Designing an antibody Fv against a bacterial bAvd-like domain-containing protein

The site on this bacterial bAvd-like domain-containing protein posed a problem of mixed chemistry. Its helices and adjoining loop placed hydrophobic side chains among glutamates and lysines, so a binder had to cover greasy surface without stranding charges away from water. All structures and outcomes below were computed, not measured.

Target: MNYQRLPIWQQANRLLFELEISVKQFSRYHKYSVGLELRQTVLRLCKAIHRAFTRKNSKIKCIQHVVELIDDLKFQLQLTKELKAFKNFAQYEQLAELVVSLGKQAGGWFKQAKAEVNKVKLSVNLN

Starting Fv: VH: QVQLQESGPGLVKPSETLSLTCTVSGFSGGPFRWHWVRQAPGKGLEWLGVIIDEEFQFYNTPFTSRLTISVDTSKNQFSLKLSSVTAADTAVYYCARDSIEEGPHWGQGTLVTVSS VL: EIVLTQSPDFQSVTPKEKVTITCRASQSIDDDLHWYQQKPDQSPKLLIKHADELESGIPSRFSGSGSGTDFTLTINSLEAEDAATYYCQQNYDSSRTFGQGTKLEIK

Structure prediction before any mutation:
Amino acid sequence: MNYQRLPIWQQANRLLFELEISVKQFSRYHKYSVGLELRQTVLRLCKAIHRAFTRKNSKIKCIQHVVELIDDLKFQLQLTKELKAFKNFAQYEQLAELVVSLGKQAGGWFKQAKAEVNKVKLSVNLN
Amino acid sequence: QVQLQESGPGLVKPSETLSLTCTVSGFSGGPFRWHWVRQAPGKGLEWLGVIIDEEFQFYNTPFTSRLTISVDTSKNQFSLKLSSVTAADTAVYYCARDSIEEGPHWGQGTLVTVSS
Amino acid sequence: EIVLTQSPDFQSVTPKEKVTITCRASQSIDDDLHWYQQKPDQSPKLLIKHADELESGIPSRFSGSGSGTDFTLTINSLEAEDAATYYCQQNYDSSRTFGQGTKLEIK
Repeated sequence: MNYQRLPIWQQANRLLFELEISVKQFSRYHKYSVGLELRQTVLRLCKAIHRAFTRKNSKIKCIQHVVELIDDLKFQLQLTKELKAFKNFAQYEQLAELVVSLGKQAGGWFKQAKAEVNKVKLSVNLN
Repeated sequence: QVQLQESGPGLVKPSETLSLTCTVSGFSGGPFRWHWVRQAPGKGLEWLGVIIDEEFQFYNTPFTSRLTISVDTSKNQFSLKLSSVTAADTAVYYCARDSIEEGPHWGQGTLVTVSS
Repeated sequence: EIVLTQSPDFQSVTPKEKVTITCRASQSIDDDLHWYQQKPDQSPKLLIKHADELESGIPSRFSGSGSGTDFTLTINSLEAEDAATYYCQQNYDSSRTFGQGTKLEIK
């Protein structure tokens, strides 16, 4: 299965495009400061999702990193709002909702990955 | 079909805390934006606050010191607590839920009277 | 705080007429203006989002227009069931203010 078909990848890509639209409307001062930081974190998130999909070993740790990057994004969005960089509240609210969605998907992925590891351990022990 | 229903005491004494719960049935997906809106008798609508599931909270400025909104997504429950109420807080209270994907669903509203 | 001022406060209207309700914002809110209908003893109902986007399930006789500070809700060929109070609401800032409302009655 190609990683680009994963729901979490599709949602991260949606966040990337909506964030690019929002940051494009920041003032020049914010665009190249907090705006740049947001964009870089989302790009790191996309890379981390790809890494977590392709790794056989340490998959759980790779997914934990995805969760950490999503938590970083939540914090960065809040700070960016406090700095009044967003054009309007609607843009901020939409991005926050997308990041919460990503967090739910990453949490589900983490639980699934842990369950798969436990099933393999249980199967080996019974045989 | 998503259905929202407000519940709580209809009468609250001045200076006490108004507490309401919104229960959701016909649940799907998420995340959602969960709103409280009120309407004093014979008056217009007043938005109180929103929470994006258990994560992001935003309150209308006059209510930032008195209002707490919370959601428990595992129970499909959404709560409001408004402290230090006065007669000015007498209103019909509505819960509502929307998202990027879906337009809003509203509860039927519940009248809360603040009176000694 | 962004104040939304509706006009008129009240209008008595003959069925099948065209009705126009206006909403003026105290500052530019781009297209972040939404219209709600509220019938007596009922919860509000979203009609128009983002100034001109008709919500799913709303009759096509309703339309919205405007941007910036001046917005209009239009009801083409009013029906008896359209007797209600109409509110504009903004999401441009976190206060999410409503207008004071426009009550429509049928003659």

Numbering is sequential along each chain rather than by an antibody scheme. Binder residues are marked heavy or light, and all others belong to the target. The starting Fv served as the first lead.

1. Heavy Pro31→Tyr + heavy Ile52→Lys. The proline lay against Glu97, Val100 and Ser101, and the isoleucine against Ala96, Glu97 and Val100. Computed binding went down sharply, and no reliable pose emerged. A bulky ring or a buried charge may have disrupted the packing around Val100, but the swaps were not tested separately.

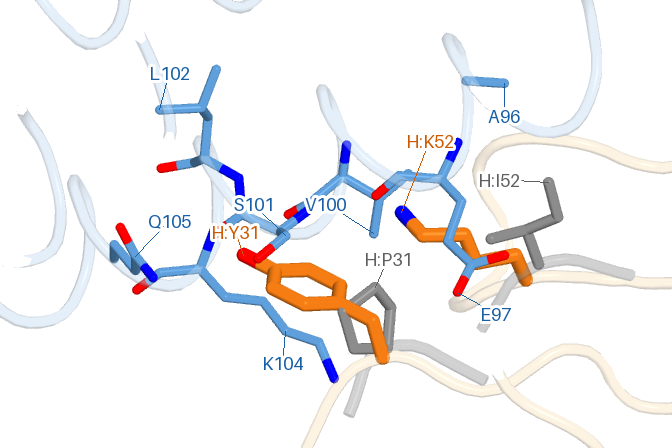
Heavy Pro31→Tyr + heavy Ile52→Lys overlaid on the earlier pose near Glu97 and Val100, with old side chains gray, new ones orange and target residues blue. Here and below, any dashes link polar atoms that lie close in one sampled model; some don't hold up in repeat predictions, and the text doesn't count them.

2. Heavy Phe56→Met + heavy Phe58→Ile. The first ring touched Lys74, Ala96 and Val100, and the second Lys81, Phe89 and Tyr92. This candidate was expected to be a much weaker binder. Methionine retained only Ala96, isoleucine lost Lys81, and neighboring heavy Glu55 lost packing too. Broad aromatic faces probably covered this surface better than aliphatic chains could.

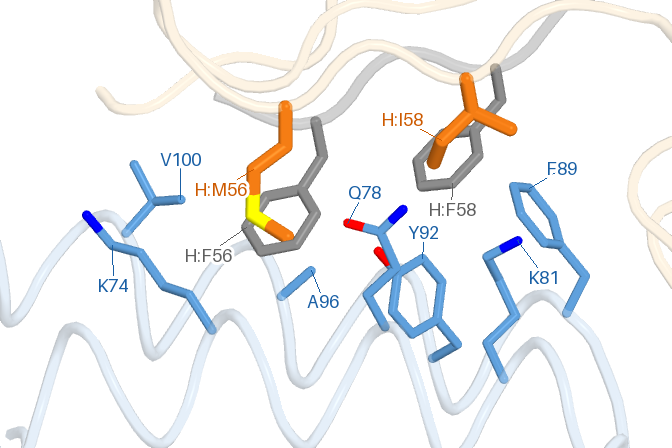
Heavy Phe56→Met + heavy Phe58→Ile beside Lys74, Phe89, Tyr92 and Ala96.

3. Heavy Pro31→Val + heavy Glu101→Asp. The proline contacted Glu97, Val100 and Ser101, while the glutamate paired with Arg14. Computed binding went up, making this the current lead. Valine rested on Val100, Ser101 and Lys104, aspartate kept the salt bridge, and heavy Asp53 gained contact with Val100. A compact branched residue may have fitted the helix better, though either swap could have been responsible.

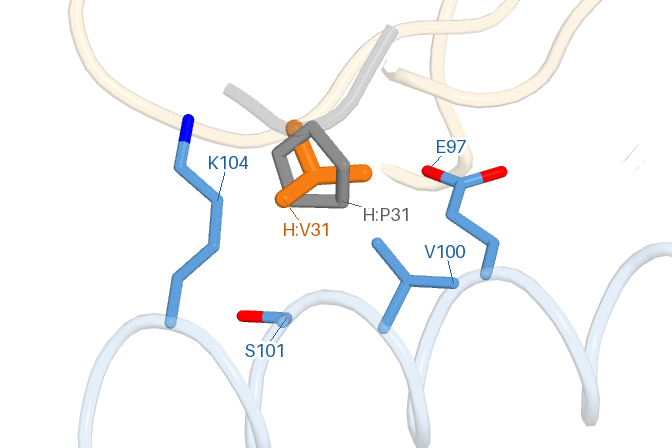
Heavy Pro31→Val with Glu97, Val100, Ser101 and Lys104.

4. Heavy Arg33→Leu + light Asp93→Glu. The arginine formed salt bridges with both Glu93 and Glu97, whereas the aspartate only grazed Phe89. Computed binding went down. Leucine still touched both glutamates but could not balance their charge, the likeliest cause given that the light-chain contact stayed marginal.

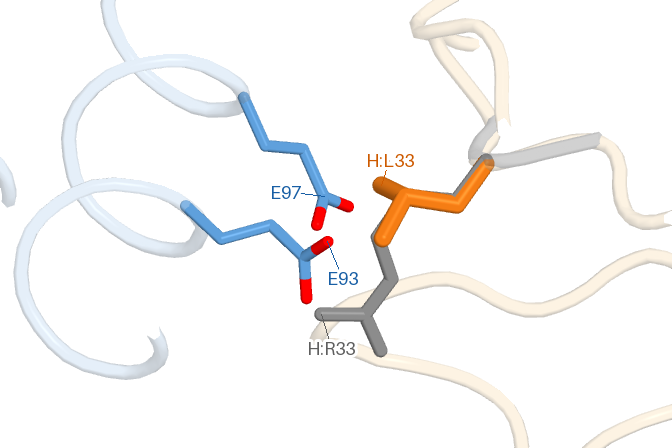
Heavy Arg33→Leu facing Glu93 and Glu97.

5. Light Asn91→Phe. The asparagine hydrogen-bonded to Glu93 and, backbone to backbone, to Ala90. The result was expected to be a weaker binder than the current lead. Phenylalanine leaned on Ala90 but made neither bond, suggesting that nonpolar contact was a poor substitute here.

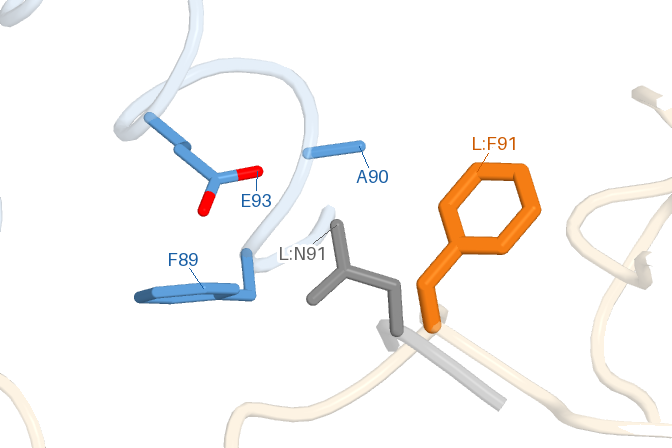
Light Asn91→Phe near Phe89, Ala90 and Glu93.

6. Heavy Arg33→Tyr + heavy Ile100→Gln. The arginine bridged Glu93 and Glu97. The isoleucine sat against Gln94, Glu97 and Leu98, with its backbone bonded to Glu97. Computed binding went down steeply, and the complex could not be placed with confidence. Removing a countercharge and a hydrophobic contact together plausibly undermined the middle of the interface.

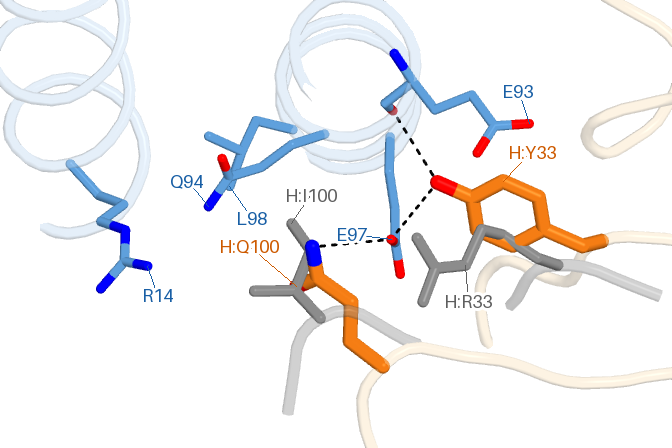
Heavy Arg33→Tyr + heavy Ile100→Gln with Glu93, Gln94, Glu97 and Leu98.

7. Heavy Phe56→Met + light Tyr92→Leu. The phenylalanine covered Lys74, Ala96 and Val100, while the tyrosine touched Asn88 and bonded to the backbones of Lys87 and Phe89. A weaker binder was predicted. Methionine kept all three contacts this time, but leucine lost the Lys87 bond and light Asn91 lost both its hydrogen bonds. That pointed toward the light-chain swap without isolating it.

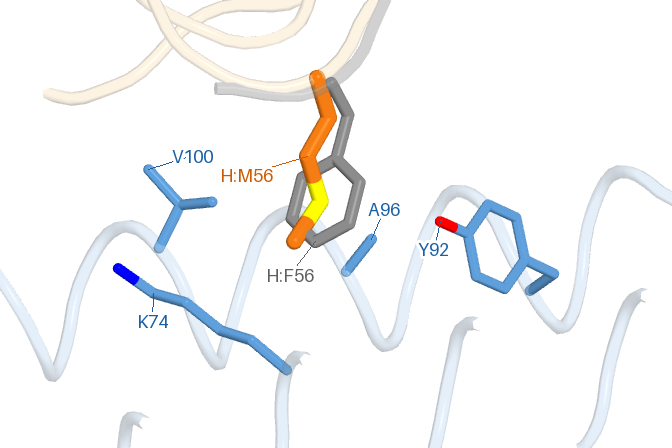
Heavy Phe56→Met among Lys74, Tyr92, Ala96 and Val100.

8. Light Glu53→Thr. This CDR-L2 glutamate had no consistent contact with the target. Computed binding stayed about level, and the swap was not kept. Threonine found no partner either, as suited a position outside the interface. Light Asn91 lost its backbone bond to Ala90 at no apparent cost.

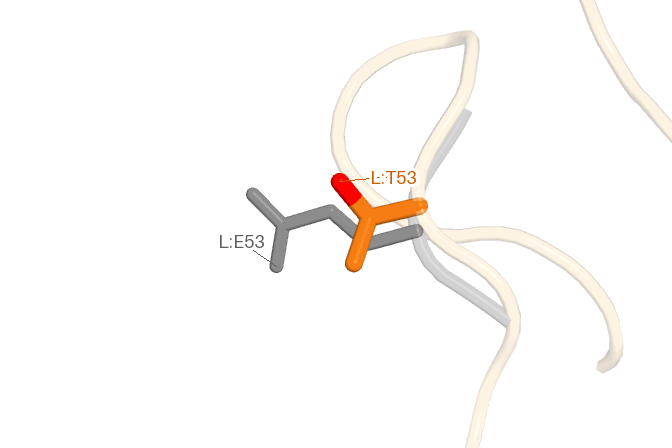
Light Glu53→Thr, with no target residue close enough to draw.

9. Heavy Val50→Glu + heavy Phe56→Lys. The valine brushed Glu93, and the phenylalanine lay over Lys74, Ala96 and Val100. This candidate was expected to be a far weaker binder. With no dependable pose, the reason remained a guess: each new charge would have approached a like one, Glu93 or Lys74, and the aromatic packing was gone.

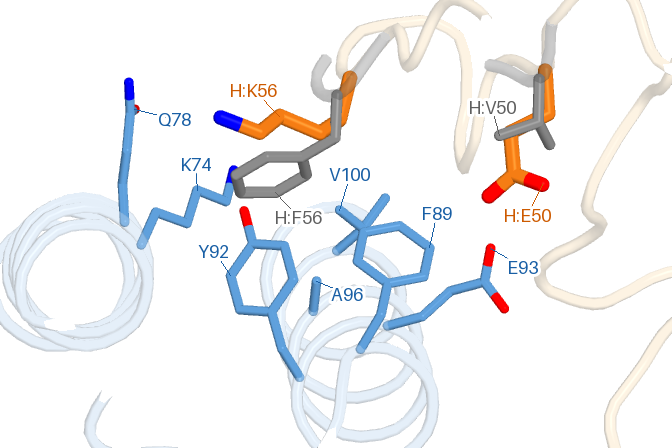
Heavy Val50→Glu + heavy Phe56→Lys overlaid on the earlier pose near Lys74, Glu93 and Val100.

10. Light Asp30→Ser. The aspartate made a salt bridge with Lys87 in the target's loop. Computed binding hardly moved, so the current lead stood. Serine only skimmed the lysine. The bridge was apparently worth little, as is common for ion pairs exposed to water.

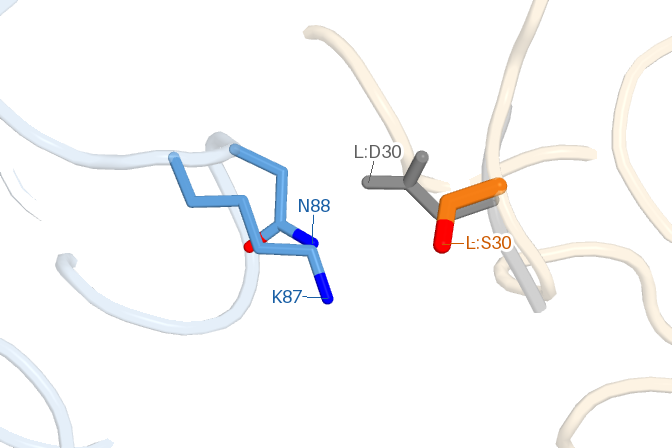
Light Asp30→Ser next to Lys87 and Asn88.

11. Light Tyr92→Leu. The tyrosine's side chain lay on Asn88 and hydrogen-bonded to the Lys87 backbone. With this swap alone, computed binding went down. Leucine preserved the Asn88 contact and the backbone pairing with Phe89, but the Lys87 bond and both light Asn91 bonds disappeared, as in candidate 7. The tyrosine probably helped hold CDR-L3 in register.

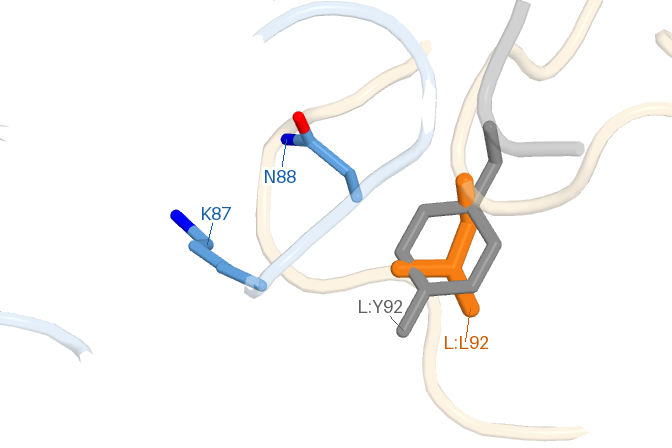
Light Tyr92→Leu beside Lys87 and Asn88.

12. Light Asp32→Val. The aspartate in CDR-L1 hydrogen-bonded to Asn88. The candidate was expected to be a stronger binder and became the current lead. Valine made only glancing contact with Asn88 and Ala90, so the contacts did not explain the gain. Possibly the carboxylate had cost more to dehydrate than its bond repaid.

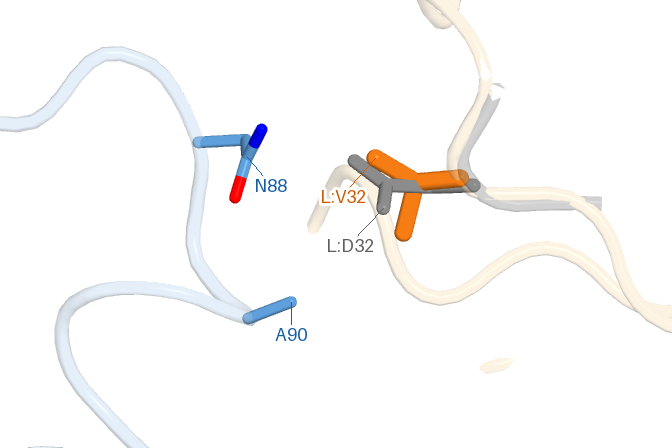
Light Asp32→Val near Asn88 and Ala90.

13. Heavy Gly29→Asp + heavy Asp53→Ser. The glycine had no lasting target contact, while the aspartate touched Val100 and formed a salt bridge with Lys104. Computed binding went up, and both swaps joined the current lead. Heavy Asp29 took over the bridge, and heavy Ser53 stayed on Val100. Backbone hydrogen bonds appeared from heavy Gly30 to Lys104 and from heavy Glu55 to Gln78, which heavy Phe56 now also touched. The benefit may have come from both loops settling differently.

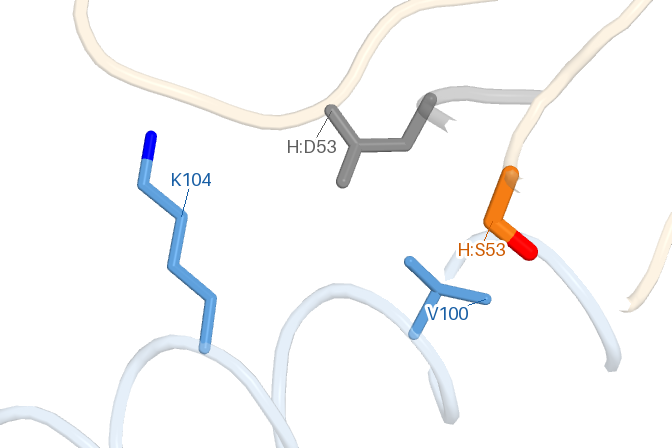
Heavy Asp53→Ser with Val100 and Lys104.

14. Light Asn91→His. The asparagine bonded to Glu93 and the Ala90 backbone. Computed binding was essentially unchanged, and asparagine stayed. Histidine kept both bonds and added packing against both residues. Set beside the phenylalanine result, this suggested that a ring was acceptable if it could hydrogen-bond.

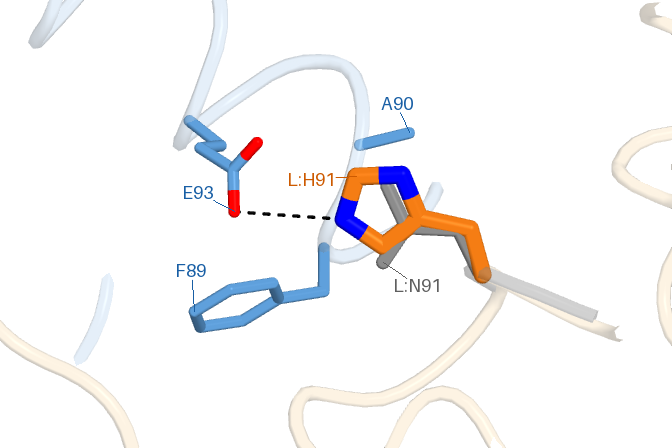
Light Asn91→His near Phe89, Ala90 and Glu93.

15. Heavy Ser99→Arg + light Val32→Leu. The serine scarcely reached Glu97, and the valine grazed Asn88 and Ala90. The candidate was expected to bind about as well as the current lead, which was retained. Arginine formed no salt bridge. Leucine packed more fully against Asn88 and Ala90, while light Asn91 lost its Glu93 bond, so small effects may have cancelled.

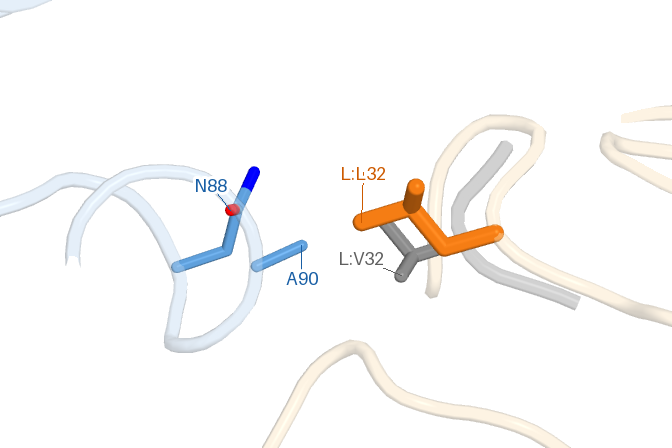
Light Val32→Leu beside Asn88 and Ala90.

16. Heavy Asp29→Ser + light Asp93→Ser. The heavy-chain aspartate paired with Lys104, and the light-chain one brushed Phe89. Computed binding held steady, and neither swap was adopted. Each serine only just touched the same partner. The Lys104 bridge thus seemed dispensable, and was unlikely to explain candidate 13 by itself.

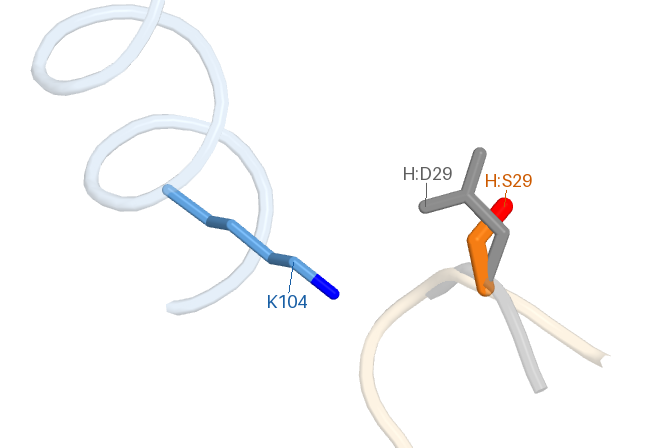
Heavy Asp29→Ser facing Lys104.

The best design overall was candidate 13, which was expected to be a much stronger binder than the start. It carried heavy Gly29→Asp + heavy Pro31→Val + heavy Asp53→Ser + heavy Glu101→Asp + light Asp32→Val, and its interface was predicted with confidence.

Final Fv: VH: QVQLQESGPGLVKPSETLSLTCTVSGFSDGVFRWHWVRQAPGKGLEWLGVIISEEFQFYNTPFTSRLTISVDTSKNQFSLKLSSVTAADTAVYYCARDSIDEGPHWGQGTLVTVSS VL: EIVLTQSPDFQSVTPKEKVTITCRASQSIDDVLHWYQQKPDQSPKLLIKHADELESGIPSRFSGSGSGTDFTLTINSLEAEDAATYYCQQNYDSSRTFGQGTKLEIK

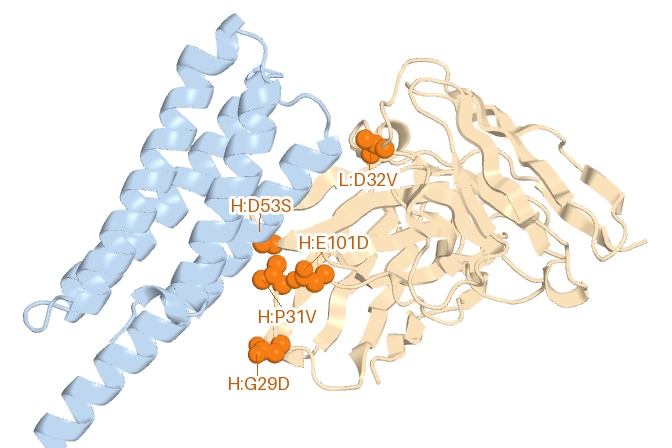
The whole final complex, with the target pale blue, the binder pale orange and side chains that differ from the start as orange spheres.

The predictions favored a binder that met Glu93 and Glu97 with positive charge, supplied by heavy Arg33 and the untested light Arg96. Around that center they favored hydrophobic cover: aromatic rings at heavy 56 and 58, and branched side chains at heavy 31, 52 and 100, although this evidence came from paired swaps. Along the target's loop and the start of the next helix, they preferred tyrosine at light 92, a hydrogen-bonding asparagine or histidine at light 91, and valine or leucine over aspartate at light 32.

The outer salt bridges to Lys87 and Lys104 appeared optional. The changes to avoid were removing the central arginine at heavy 33, stripping hydrogen-bonding groups from light 91 and 92, and introducing charges at heavy 50, 52 or 56.